The starting design is a nanobody that finds no reliable resting place on its target, a DUF2188 domain-containing protein. All structures and binding effects described here are predicted by computation, with no experimental measurement behind them.

Target sequence: MGKNQHVTPHPSGGWQVKGEGNQKATKVTDTKQEAIDIARQIAKNQGSELIIHGKDGKIQSKDSHGNDPFPPKG

Starting nanobody: QVQLVESGGGLVQAGGSLRLSCAASGSIDYIKIMGWYRQAPGKERELVAAISITERTKYADSVKGRFTISRDNAKNTVYLQMNSLKPEDTAVYYCNFNIYDDDVPGGEPENYWGKGTPVTVSS

Computed backbone of the complex, before any changes:
Amino acid sequence: MGKNQHVTPHPSGGWQVKGEGNQKATKVTDTKQEAIDIARQIAKNQGSELIIHGKDGKIQSKDSHGNDPFPPKG
Amino acid sequence: QVQLVESGGGLVQAGGSLRLSCAASGSIDYIKIMGWYRQAPGKERELVAAISITERTKYADSVKGRFTISRDNAKNTVYLQMNSLKPEDTAVYYCNFNIYDDDVPGGEPENYWGKGTPVTVSS
């Protein structure tokens, strides 16, 4: 079972993929989408969670057990 | 702005199969959840299937074992493979994407809906 994967802003600009608790980024990318794609594959392959942060560094999204939020109605 | 376009609907006999597609275009940072909903005449819209960014899935009980949701993140596209179709599956099918865009103030996700694709299953 691998570490949860975080997508965060990189201090020098761009985005980074980092295992939870690690000090060193697994990958630094120019775009958030590229970082998300890398982190998603790692988390999926390891059975761990993907945690995506916004530009302000705050967590926007965790890949949890449920699909929240779904629209409550159509 | 983001636009969703469904395709693949139509008329099919009971027991048959259809594959629905829905692609998003526009300014998108990422799509957290892609889903399919359906609405039969005179009924409320109901969830059919949803898939997370790491491909964890959820299905309505009425479609489990018959429908399969999948996503292609590179194309911002969701699919619904519908097998063993029944007349009660007749509905307009809508895709729904839960989309994040960091350029939106607050960074809150928005839900986008397609216009719908009709599916008719004849007996």

Residues are numbered sequentially along each chain, without an antibody scheme. Each mutant is built on and compared with the reference, the best design so far.

## Mutant 1: CDR2 and CDR3

I53F + D101N ranks far better than the starting design. The nanobody now adopts a defined pose, with its CDR2 residue Phe53 against Leu50, Ile52, Ser61 and Lys62 on the target's strands. A broad aromatic ring plausibly suits this partly hydrophobic surface. Binder Asn101, in CDR3, makes no lasting contact, but the loss of a charge could matter indirectly, so the credit cannot be divided. This mutant becomes the reference.

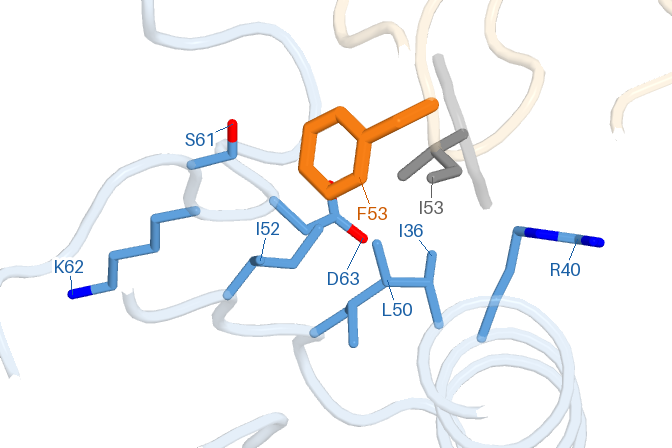
I53F is shown with the old side chain in gray, the new one in orange, and target residues including Leu50, Ile52, Ser61 and Lys62 in blue. In every panel, a dashed line is a polar contact in that particular model; the text counts only contacts that most of the models share.

## Mutant 2: Positions 33, 50 and 108

Predicted binding is weaker with I33L + A50V + E108D. Binder positions 33 in CDR1 and 50 in CDR2 both trade contact with target Pro71 for its neighbor Phe70. In CDR3, binder Glu108 forms a salt bridge with target Lys58 that Asp108 lacks, perhaps because it is one methylene shorter. The reference is unchanged.

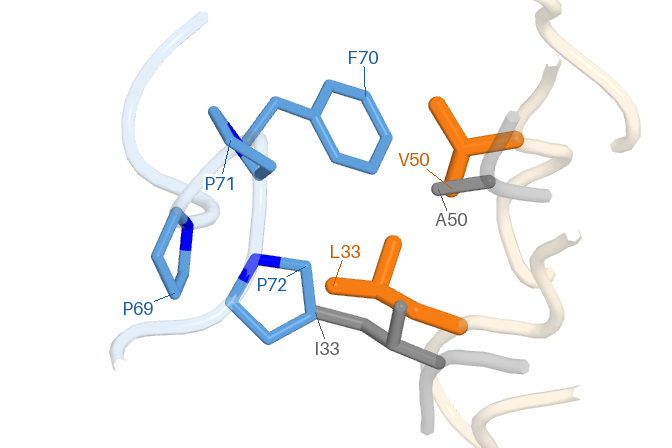
I33L + A50V is shown beside target Phe70 and Pro71.

## Mutant 3: Positions 32 and 53

K32D + F53L is expected to hurt and is not kept. In CDR1, binder Asp32 hydrogen-bonds to target Ser61, which the lysine simply lay against. Binder Leu53 retains target Leu50 but leaves Ile52, Ser61 and Lys62 for the helix residues Ile36 and Arg40. New contacts appear, including a salt bridge from binder Glu55 to target Lys44, while binder Tyr30 loses its hydrogen bond to target Ser61. The smaller leucine may let the interface shift.

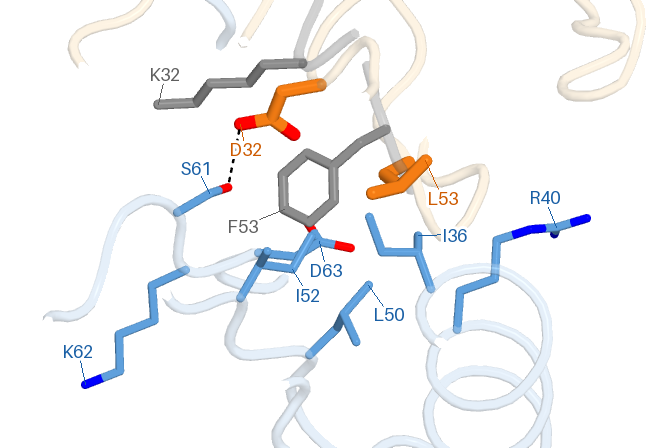
F53L + K32D is shown with target Ile36, Arg40, Leu50, Ile52 and Ser61.

## Mutant 4: Positions 54 and 58

T54D + K58L ranks worse, so the reference stands. Binder Thr54 rests against target Asp63, and an aspartate there brings two negative charges together. Binder Leu58 keeps the lysine's contact with target Phe70 and adds Pro71. Charge repulsion is the likelier culprit, although binder Tyr30 also loses its hydrogen bond to target Gln60.

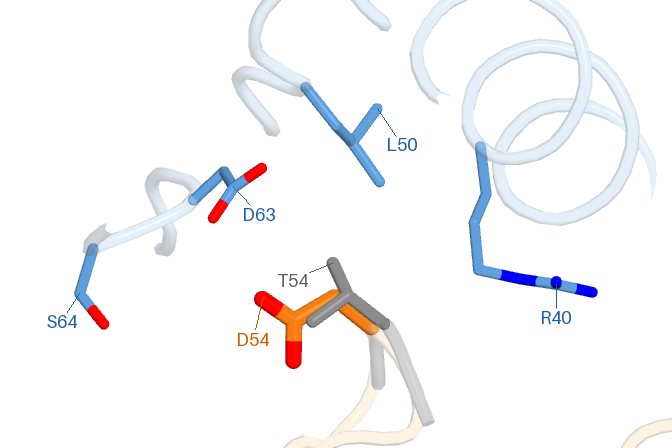
T54D is shown near target Asp63.

## Mutant 5: Positions 50 and 102

With A50Y + D102Y, predicted binding is far weaker, and the pair is dropped. In the reference, binder Ala50 touches target Pro71. Binder Asp102, in CDR3, lies against target Trp15, Lys32 and Lys55, forming a salt bridge with that Lys32 and a hydrogen bond with Gln60. The mutant has no dependable pose. Tyrosine removes a well-matched charge at 102 and adds bulk at both sites, and either effect could be responsible.

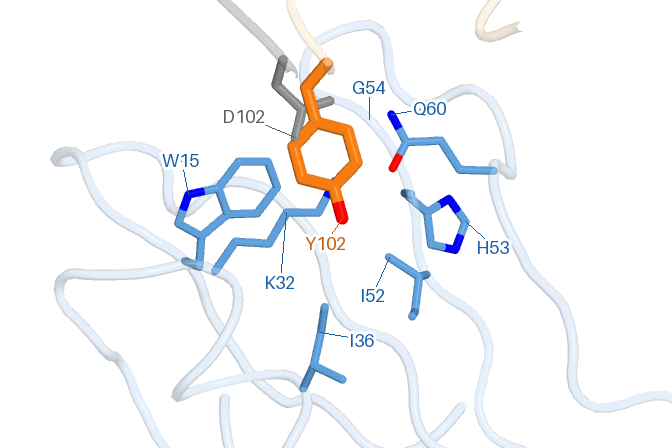
D102Y, laid onto the reference pose, is shown with target Trp15, Lys32 and Gln60.

## Mutant 6: Positions 31 and 53

I31E + F53T ranks worse and is set aside. Binder Ile31 only grazes target Gln33, whereas Phe53 covers the patch around target Leu50 and Ile52. The mutant cannot be placed with confidence. A small, polar threonine probably covers that patch poorly, though the new charge at 31 may contribute.

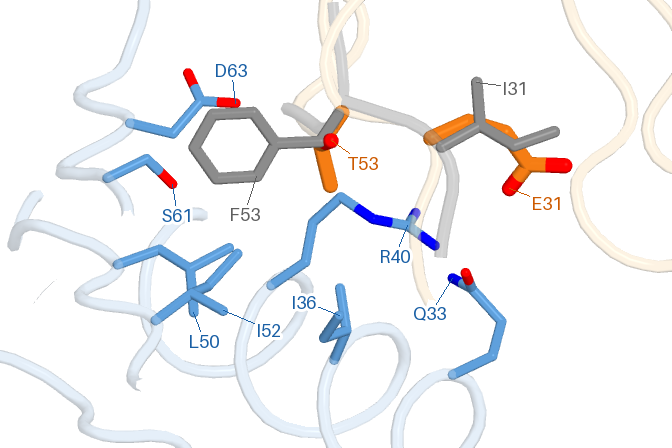
F53T + I31E is shown with target Gln33, Leu50, Ile52 and Ser61.

## Mutant 7: Positions 30, 54 and 107

Y30R + T54L + G107A is expected to hurt greatly and is not kept. In the reference, binder Tyr30 in CDR1 lies against target Lys32, Ile36 and Ile52 and hydrogen-bonds to Gln60 and Ser61. Binder Thr54 meets target Asp63, and Gly107 brushes target Gln60. The mutant's pose is uncertain, but arginine seems ill suited to a site lined by isoleucines and a lysine.

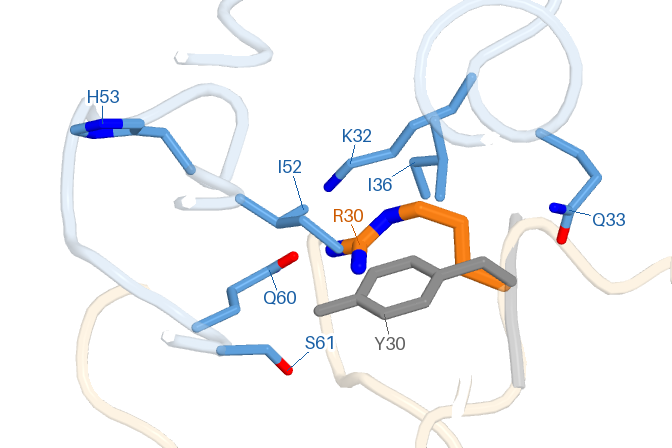
Y30R, laid onto the reference pose, is shown with target Lys32, Ile36, Ile52, Gln60 and Ser61.

## Mutant 8: Positions 52 and 54

S52N + T54S strengthens predicted binding. Binder Ser52 scarcely reaches target Phe70, while the longer Asn52 lies against it and hydrogen-bonds to target Asp68. Binder Ser54 keeps the contact with target Asp63 and adds a hydrogen bond. Elsewhere, binder Lys32 and Leu47 gain hydrogen bonds to the target backbone at Gln60 and Lys73, respectively. Neutral hydrogen-bond donors appear to suit this acidic loop, and the pair is carried into the new reference.

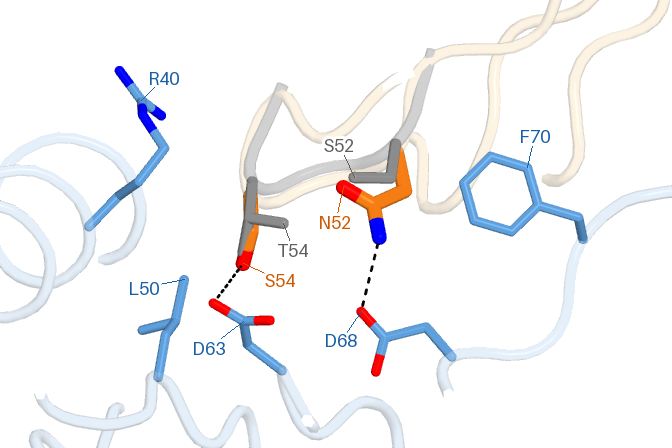
T54S + S52N is shown with target Asp63, Asp68 and Phe70.

## Mutant 9: Positions 30 and 102

Y30F + D102E ranks worse and is dropped. Binder Phe30 still lies against target Lys32, Ile36 and Ile52, but it has no hydroxyl, and the hydrogen bonds to Gln60 and Ser61 disappear. Binder Glu102 preserves the aspartate's salt bridge to target Lys32 and hydrogen bond to Gln60, and gains a bond to the Lys55 backbone. The missing hydroxyl is thus the more apparent cost, though it is not tested alone.

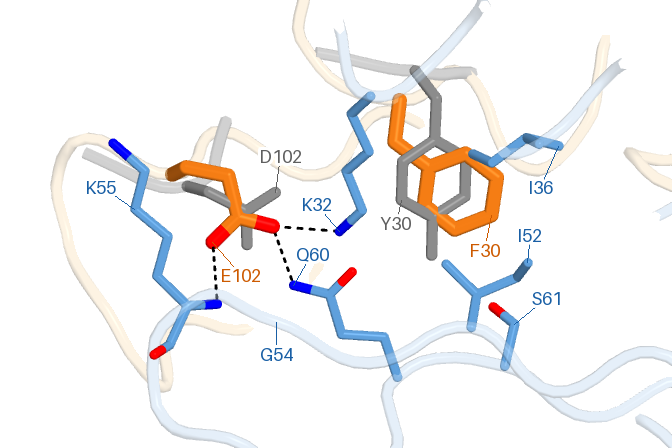
D102E + Y30F is shown with target Lys32, Ile36, Lys55, Gln60 and Ser61.

## Mutant 10: Positions 30 and 52

Predicted binding is far weaker for Y30N + N52D, leaving the reference in place. Binder Asn30 maintains hydrogen bonds to target Gln60 and Ser61 but loses the tyrosine's packing against Lys32 and Gln60. Binder Asp52 replaces a hydrogen bond to target Asp68 with a close approach of like charges, and binder Arg71 ends up near target Arg40. Reduced packing and repulsion may both count.

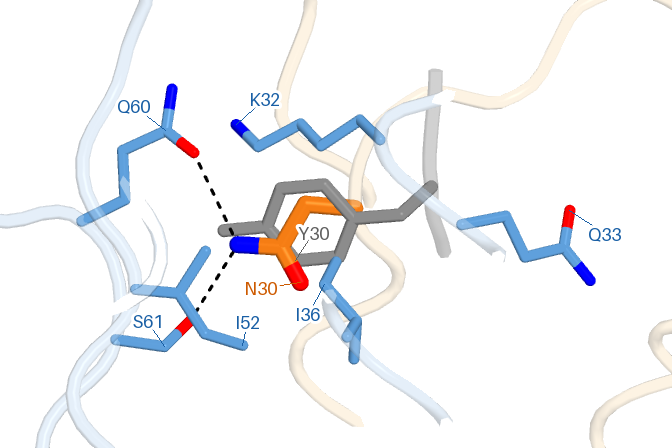
Y30N is shown with target Lys32, Ile36, Ile52, Gln60 and Ser61.

## Mutant 11: Positions 33 and 100

I33W + Y100S is expected to hurt and is not adopted. Binder Trp33 spreads over target Pro69, Phe70 and Pro71, where isoleucine meets only Pro71. In CDR3, binder Tyr100 lies along target Gln60 and hydrogen-bonds to its backbone, whereas Ser100 hardly reaches it. The wider contact at 33 may fail to repay that loss, or may itself crowd the loop.

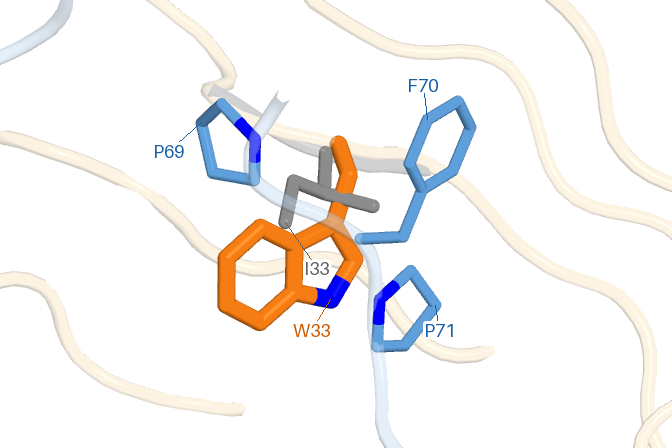
I33W is shown beside target Pro69, Phe70 and Pro71.

## Mutant 12: Positions 30, 52 and 100

Y30T + N52T + Y100D ranks far worse and is discarded. It removes both binder tyrosines that hydrogen-bond to target Gln60, along with the asparagine that meets target Asp68 and Phe70. No trustworthy pose emerges. The shorter replacements probably cannot span the same distances, but their separate costs are unknown.

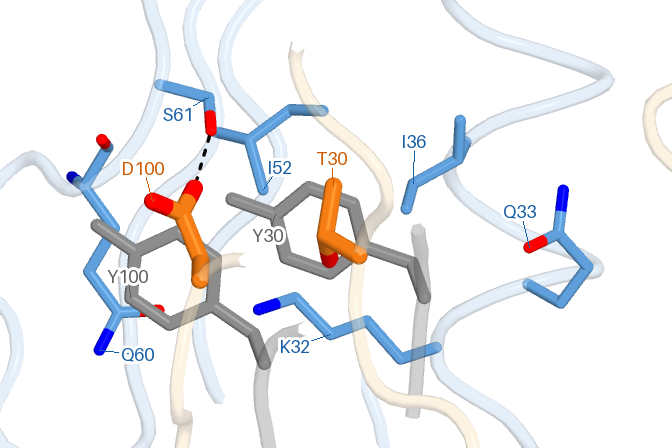
Y30T + Y100D is shown with target Ile36, Ile52, Gln60 and Ser61.

## Mutant 13: Positions 32, 34 and 58

K32D + M34A + K58W is expected to help, and all three substitutions enter the reference. Binder Asp32 hydrogen-bonds to target Ser61, replacing the lysine's bond to the Gln60 backbone. Binder Trp58 meets target Phe70 as lysine does, but offers an aromatic face that plausibly fits better. Position 34 has no steady target contact before or after. Some contacts are lost, including binder Leu47's backbone bond to target Lys73, so the contacts explain the gain only partly. K32D also appears in mutant 3, which ranks worse, so its effect may depend on the accompanying substitutions.

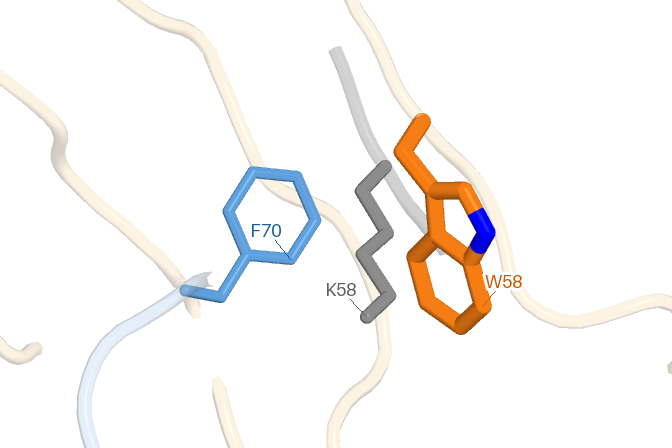
K58W is shown beside target Phe70.

## Mutant 14: Positions 53 and 102

F53A + D102S makes predicted binding far weaker and is not kept. Binder Ala53 only skims the target strands that phenylalanine covers. Binder Ser102 retains a faint contact with target Lys55 but loses the salt bridge to Lys32, the hydrogen bond to Gln60 and the contact with Trp15. Binder Tyr30 also loses its bond to target Ser61. Two likely anchors are trimmed at once, so neither can take all the blame.

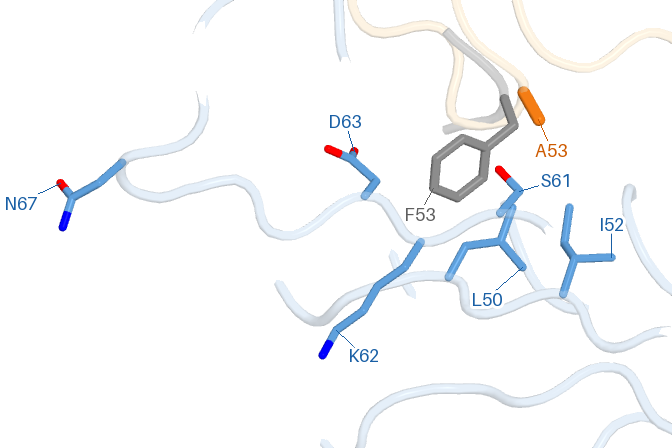
F53A is shown with target Leu50, Ile52, Ser61, Lys62 and Asp63.

## Mutant 15: Positions 29, 50 and 96

D29L + A50W + N96V ranks worse, and the reference holds. Binder Leu29 touches target Lys32 as aspartate does, but without a complementary charge. Binder Trp50 and Val96 reach target Phe70 from positions that have no steady contact in the reference. Meanwhile, the unchanged binder Asp102 loses target Trp15 and its salt bridge to Lys32. Extra packing at the loop may come at the expense of the fit of CDR3.

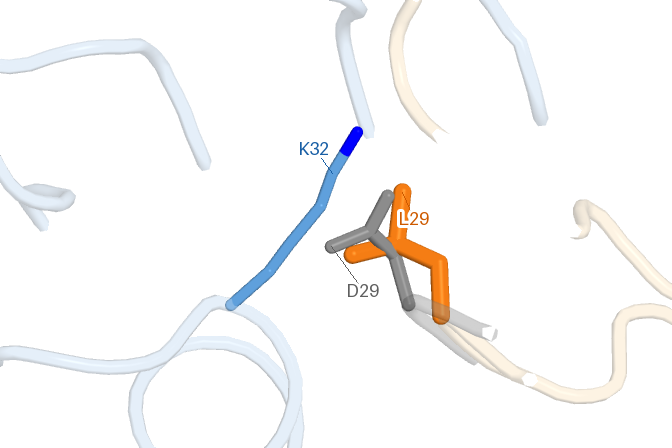
D29L is shown beside target Lys32.

## Mutant 16: Positions 31, 98 and 100

Predicted binding is weaker with I31T + N98K + Y100P, which is not retained. Binder Thr31 grazes target Gln33 just as isoleucine does, and Lys98 gains only a glancing contact with target Gly74. Binder Pro100 gives up the tyrosine's packing and backbone hydrogen bond at target Gln60, and may also reshape CDR3. New hydrogen bonds to target Asp56 and Asp63 apparently do not compensate.

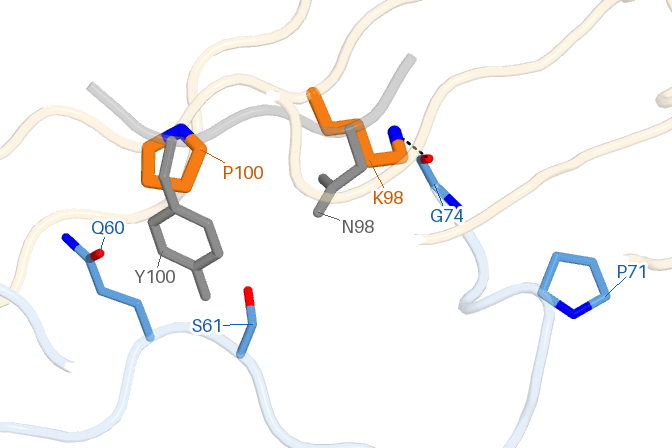
Y100P + N98K is shown with target Gln60, Ser61, Pro71 and Gly74.

## What the target asks of a binder

Mutant 13 is the best design overall. It carries K32D + M34A + S52N + I53F + T54S + K58W + D101N and ranks far better than the start, with a moderately confident predicted interface.

Final sequence: QVQLVESGGGLVQAGGSLRLSCAASGSIDYIDIAGWYRQAPGKERELVAAINFSERTWYADSVKGRFTISRDNAKNTVYLQMNSLKPEDTAVYYCNFNIYNDDVPGGEPENYWGKGTPVTVSS

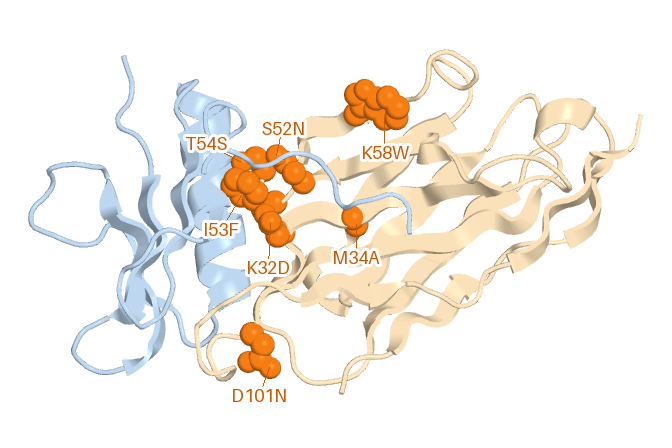
The whole final complex is shown with the target in pale blue, the binder in pale orange, and side chains that differ from the start as orange spheres.

The predictions favor aromatic side chains at the center of the interface, though every substitution is judged alongside others. Binder Phe53 covers target Leu50 and Ile52. Tyr30 combines a ring against target Ile36 and Ile52 with hydrogen bonds to Gln60 and Ser61, and Tyr100 holds the Gln60 backbone. Trp58 and framework Leu47 meet target Phe70.

Around this core, the models favor complementary charges. Binder Asp102 pairs with target Lys32, Asp103 with Lys55, Glu55 with Arg40, and Arg56 with Asp63. Small neutral polar residues are preferred at binder positions 52 and 54, although neither keeps a steady contact in the final model.

The predictions disfavor acids facing target Asp63 or Asp68, loss of the charge at binder 102, and replacement of Tyr30, Phe53 or Tyr100. Every mutant that enlarges binder Ala50 also ranks worse, so more contact with the target's Phe70 loop does not by itself make a better design.